Substitutions in a minibinder against a Megasphaera DUF192 domain-containing protein

Target sequence: MKQICAVHAAGKPEVRLYVADSFWERLRGLLGTRQLPARTGLLLKHCNSIHMFFMHYGIDVVYVDKHFRIVKLVQNLRPWQISGCLKAVHTIEVPVGTIAAMGWKLQEPLFL

Starting minibinder: QLASLLRLLVEIHRRIRRKARENGGEDDFIFDAQAEEEELDEEDREIIALGRELLRRVARSGRRRYVRFFRAFRGLGNPEAIEAFLEAQ

Predicted complex (target, then binder):
């Protein structure tokens, strides 16, 4: 069973993350037809870039370093785009609007 | 089959990473694999061509499981690890 963790910035709400840390991560109900519920997301461990091939909707993307400090924020990465951040160690995918709703800023630590 | 599609994806990722490093050490990138801008340089055009080939192969396969796989497997991750996995197949 894949693990779940939660992250939050200081004084801001928690977001629950399904952890995807192997090359063969399973489908989660993200069969490409629905976004995850609000305040949930996907943590791609040891991953600094992603693709949006075959997607029907955009996502917000948070790139973090090894200490889970935010090093890049991408709002509304759209279908058929590829995004990466060479300094990042992990990638967090969340529904569009999550970055704005949580008020996440560059260099903010996300606490586990 | 899926292995060849993953090899295309790894190649796309490698080219984008190389280009990002060559652009003066920029730390991040967003690349539109369906862009139609005529002012794109040759390297961008080559990357877009690889992306279009991936799309074409998946579409011609008629296999919905490949579409579902790529929707679920979005991490480009560590391309060296993906290649090591593929070589072990």
């Amino acid at each position: 069973m894949k693990q779940i963790c939660a992250v939050h910035a200081a004084g801001k709400p928690e977001v629950r993350l399904y952890v995807a840390d192997s090359f063969w991560e399973r489908l989660r109900g993200l069969l490409g037809t629905r976004q995850l519920p609000a305040r949930t997301g996907l943590l791609l461990k040891h991953c600094n870039s992603i693709h949006m091939f075959f997607m029907h909707y955009g996502i917000d993307v948070v790139y973090v370093d090894k200490h889970f400090r935010i090093v890049k924020l991408v709002q509304n990465l759209r279908p058929w785009q590829i995004s990466g951040c060479l300094k990042a160690v992990h990638t967090i995918e969340v529904p569009v609007g999550t970055i704005a709703a949580m008020g996440w800023k560059l260099q903010e630590p996300l606490f586990l | 089959q899926l292995a060849s599609l993953l090899r295309l994806l790894v190649e796309i990722h490698r080219r984008i990473r190389r280009k990002a490093r060559e652009n003066g050490g920029e730390d991040d990138f967003i690349f539109d694999a369906q862009a139609e801008e005529e002012e794109l340089d040759e390297e961008d055009r080559e990357i877009i061509a690889l992306g279009r080939e991936l799309l074409r192969r998946v579409a011609r396969s008629g296999r919905r499981r490949y579409v579902r796989f790529f929707r679920a497997f979005r991490g480009l991750g560590n391309p060296e690890a993906i290649e090591a996995f593929l070589e072990a197949q």

All structures and outcomes were computed rather than measured, with binding assessed from the interface of each modelled complex.

(1) The first round introduced F73P into the starting design, and the variant came out far behind in the prediction. Binder loop residue F73 had rested against target F23 and formed a backbone hydrogen bond to target H51. Proline kept neither and only grazed target L30, H51 and M55. Its rigid ring and lack of an amide hydrogen probably suited this loop poorly.

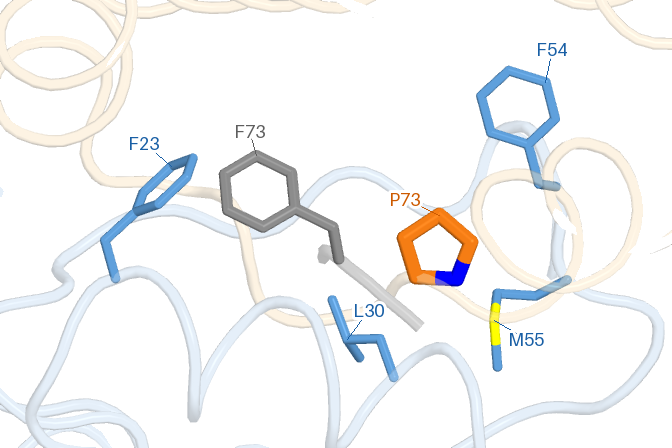
F73P with target F23, L30, F54 and M55; in close-ups the old side chain is gray, the new one orange and target residues blue. Dashes in these pictures mark polar contacts in a single prediction; the text follows the consensus of the predictions, so the two can differ.

(2) F73L scored below the starting design, still the incumbent. Leucine preserved the backbone bond to target H51 but lost the contact with target F23. Keeping that bond may explain why it fared less badly than proline.

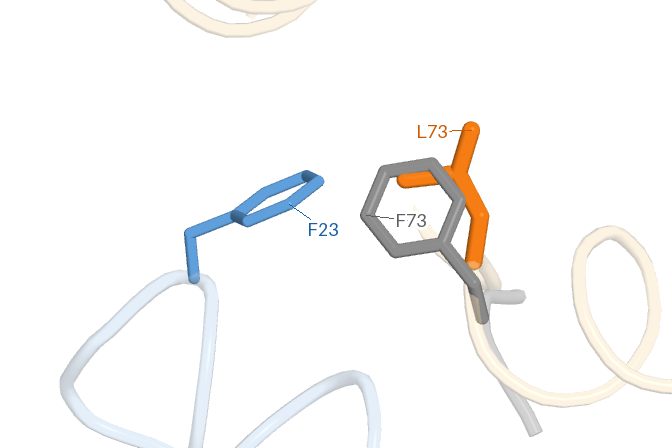
F73L with target F23.

(3) Together, L54A and F70W were predicted to be severely damaging. Binder L54 had lain against target F53, and binder F70 against target H51 and F54. Alanine may have left a cavity, or tryptophan may have crowded the site, but the complex could not be modelled reliably and neither could be singled out.

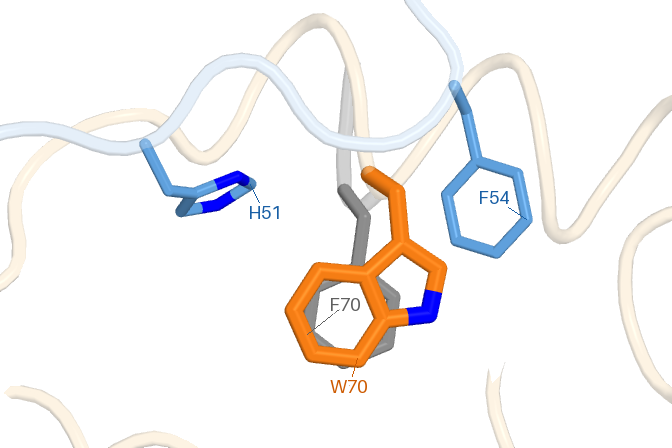
F70W with target H51 and F54.

(4) L76K was expected to reduce affinity sharply. Binder L76 had paired its backbone with target S49 while its side chain met target S49, I50 and H51. The variant had no dependable binding geometry, plausibly because lysine brought a charge to a position that favored a nonpolar group.

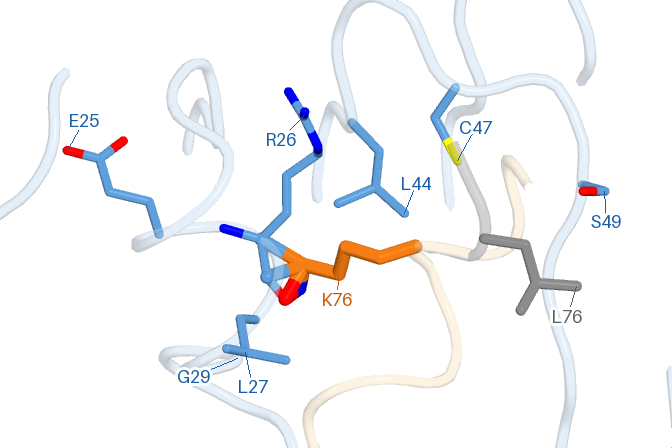
L76K with target residues including L27, L44, C47 and S49.

(5) R74Y scored far below the incumbent and also left the binder's placement uncertain. Binder R74 had combined a main-chain bond to target H51, contact with target M55 and a salt bridge to target E93. Tyrosine lacks both the charge and the flexibility of arginine, and either loss may have mattered.

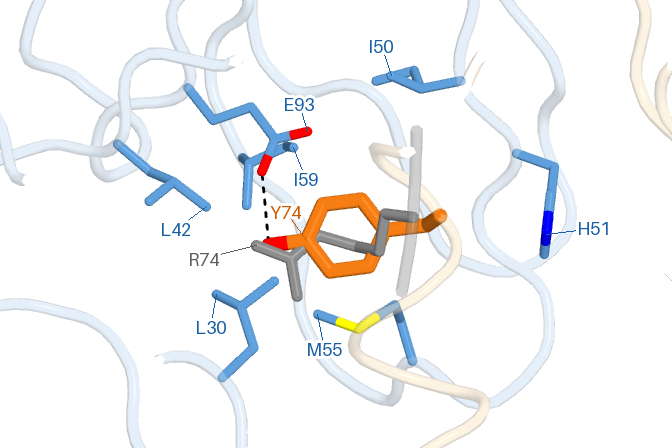
R74Y with target residues including H51, M55 and E93.

(6) With R71Y, the design fell far behind in the prediction. Binder R71, in the third helix, had touched target G32, F54, M55 and H56, hydrogen bonding to H56 and the F54 backbone. Tyrosine merely brushed target W24 in an altered pose, suggesting that arginine's reach and multiple hydrogen-bond donors had helped position the binder.

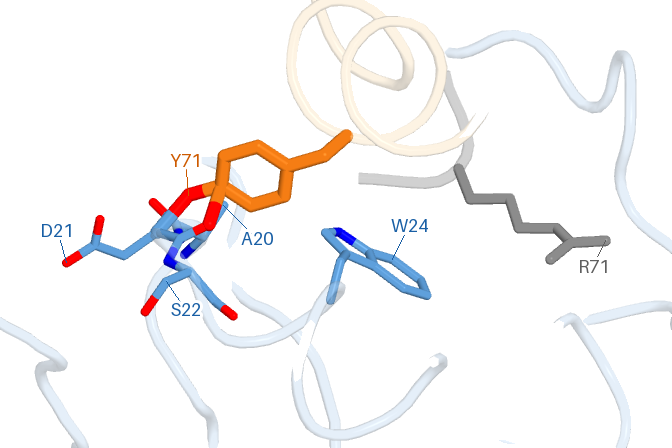
R71Y with target A20, D21, S22 and W24, the old binder overlaid on the new pose.

(7) L76V was predicted to be strongly advantageous and became the incumbent. Valine retained leucine's contacts with target S49, I50 and H51. Beside it, binder G77 gained a backbone bond with target N48, and binder N78 bonded to the backbone of target K45, while binder F73 exchanged target F23 for E25. The shorter, β-branched side chain, which favors an extended backbone, probably let the loop lie closer along the target.

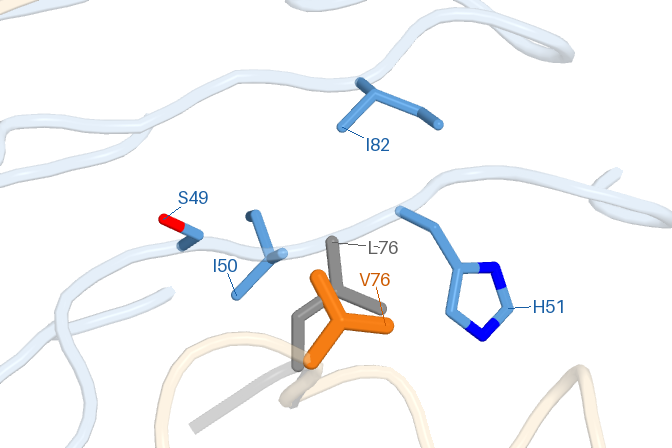
L76V with target S49, I50, H51 and I82.

(8) A72D scored far below the new incumbent. Binder A72 had touched target R28, whereas aspartate met target G29, and binder N78 lost its hold on target K45 and H46. A carboxylate may have been hard to accommodate so close to the target's backbone, disturbing the loop that followed.

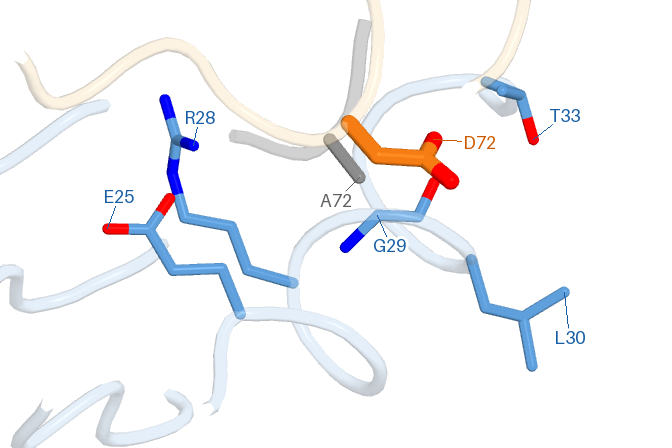
A72D with target residues including R28, G29 and L30.

(9) The pair R68M and G75T was expected to reduce affinity greatly. Binder position 68 had no persistent target contact before or after. Binder G75 had skimmed target L44, C47, S49 and I50; threonine pressed against C47, and the backbone bonds from binder G77 to target N48 and binder F70 to target H51 disappeared. The loop may have needed glycine's small size, although neither substitution was tested alone.

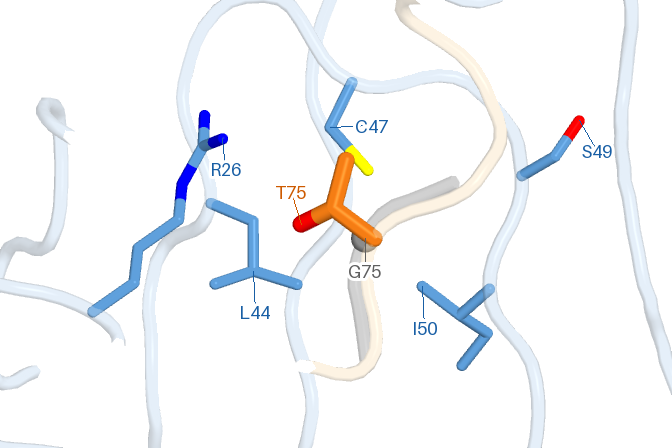
G75T with target R26, L44, C47, S49 and I50.

(10) I30V with A33F came out ahead in the prediction, and both were carried into the new incumbent. In the binder's strand, V30 touched target V74 and Q81 as isoleucine had. F33 kept alanine's backbone bond to target W80 and contact with target F53, adding side-chain contacts with target W80 and I82. Better filling of this hydrophobic patch was a plausible cause, but the gain could be credited only to the pair.

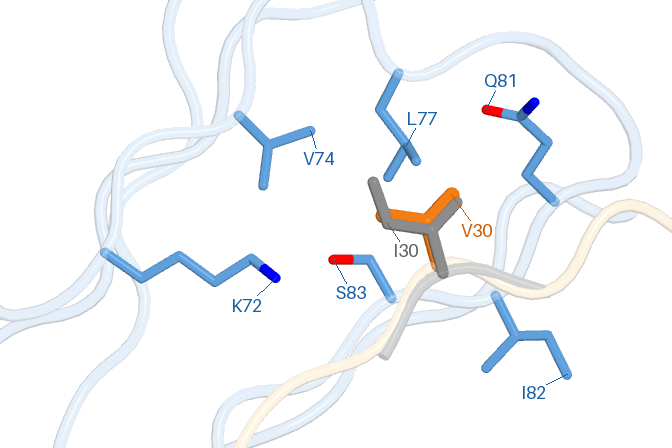
I30V with target residues including V74, Q81 and I82.

(11) F33N was predicted to be highly damaging. Asparagine maintained none of phenylalanine's interactions with target F53, W80 and I82, not even the backbone bond. A small polar amide was presumably a poor match for these nonpolar side chains.

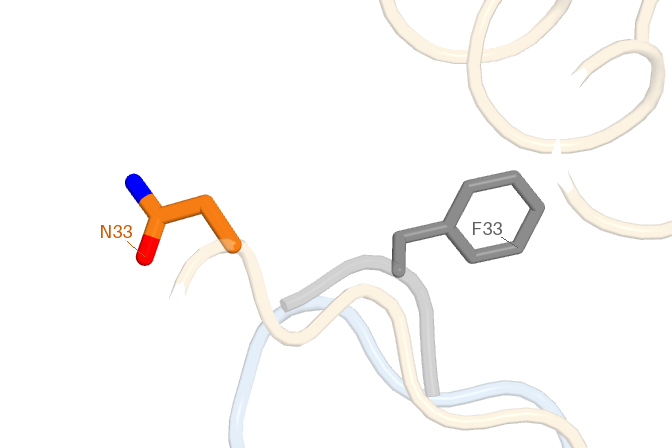
F33N, with the old binder overlaid on the new pose and no target residue near enough to draw.

(12) Y66F combined with V76F scored below the incumbent. Binder position 66 made no lasting target contact in either form. Binder F76 kept the backbone bond to target S49 and reached target H51 and I82 but lost I50, while binder F70 lost its backbone bond to H51. This fitted a preference for a compact residue at 76, though Y66F may have contributed.

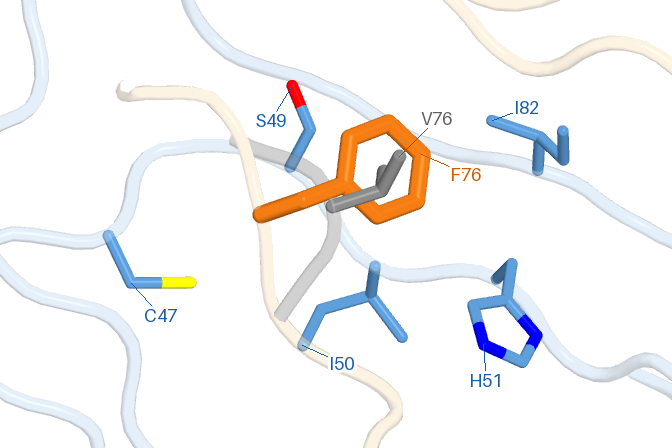
V76F with target C47, S49, I50, H51 and I82.

(13) L9M was predicted to be tolerated, scoring level with the incumbent, which stayed in place. In the binder's first helix, methionine met target H51 and F53 just as leucine had, so the two similarly sized hydrophobic residues seemed interchangeable.

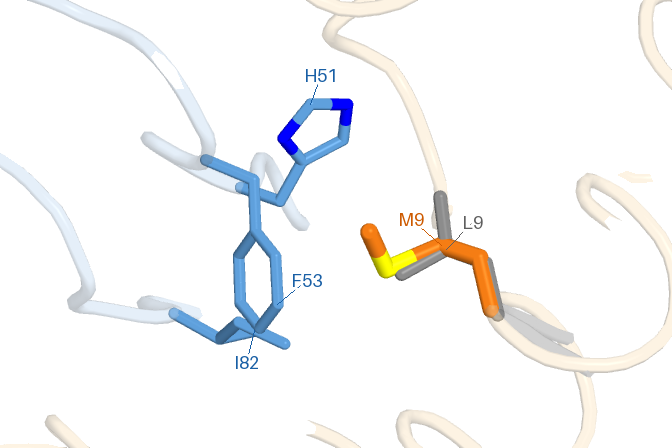
L9M with target H51, F53 and I82.

(14) D32R and F85Y together were expected to reduce affinity. Binder R32 still touched target Q81, but the charge reversal removed aspartate's salt bridge to target R78. In the binder's last helix, Y85 kept phenylalanine's contact with target F23 and added W24. Repulsion between the arginines was a possible cause, but the two effects were not separated.

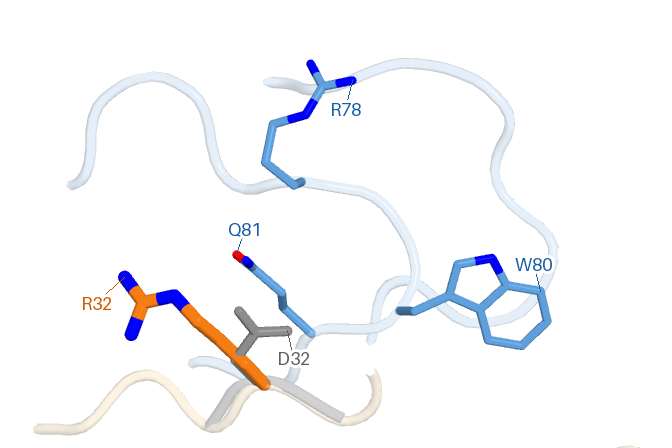
D32R with target R78, W80 and Q81.

(15) A72I came out even in the prediction and was not retained. Binder A72 had been in contact with target L27 in this incumbent, whereas isoleucine only glanced off target G32. Since the position accepted a larger nonpolar residue, aspartate's earlier penalty probably reflected charge more than size.

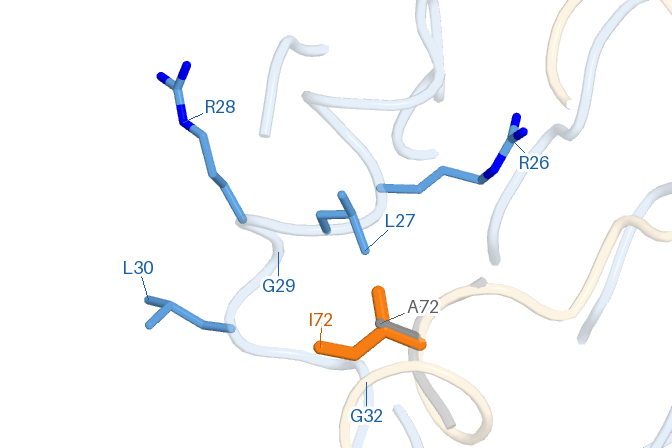
A72I with target residues including L27, R28, G29 and G32.

(16) D32E scored below the incumbent. Glutamate preserved the salt bridge to target R78 and the contact with target Q81, even adding a hydrogen bond to the latter. The contacts therefore did not explain the decline, though negative charge alone was evidently insufficient.

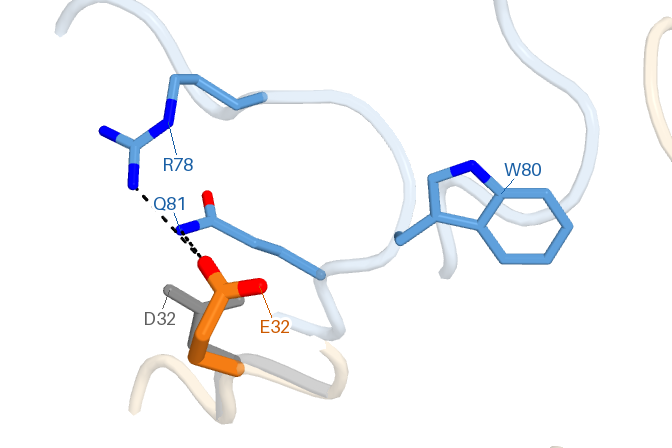
D32E with target R78, W80 and Q81.

The best design overall was that of round 10, carrying I30V, A33F and L76V. It came out far ahead of the starting design in the prediction, with a confidently modelled interface.

Final minibinder: QLASLLRLLVEIHRRIRRKARENGGEDDFVFDFQAEEEELDEEDREIIALGRELLRRVARSGRRRYVRFFRAFRGVGNPEAIEAFLEAQ

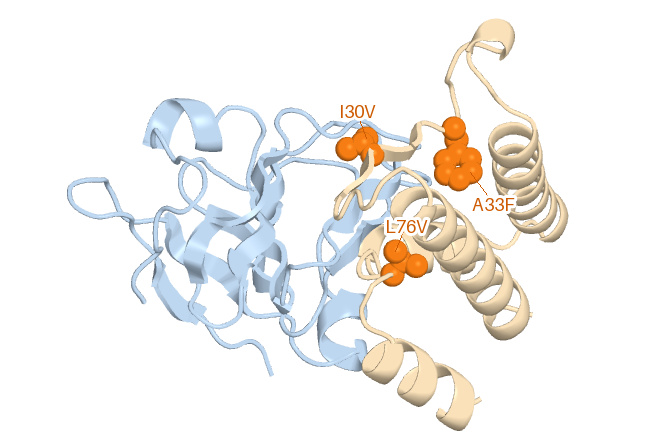
The final complex, with the target pale blue, the binder pale orange and side chains that differ from the start as orange spheres.

The predictions favored a binder that paired its backbone with two stretches of the target: binder residues 27–33 along target W80–L86, and binder residues 73–78 along target K45–H51. In the latter loop, they preferred compact, nonpolar valine at 76 and phenylalanine at 73, with glycine probably best kept at 75. Hydrophobic binder residues covered the target's aromatic side chains, with F33 against target F53 and W80, leucine or methionine at 9 against target H51 and F53, and L54 and F70 alongside. The favored charged residues were binder R71, hydrogen bonded to target H56 and the F54 backbone, binder R74 opposite target E93, and binder D32, rather than glutamate, opposite target R78.

The clearest binder substitutions to avoid, by these predictions, were proline at 73, tyrosine at 71 or 74, lysine at 76, aspartate at 72 and asparagine at 33. Added bulk at 70, 75 or 76 was also suspect, on the less certain evidence of paired substitutions.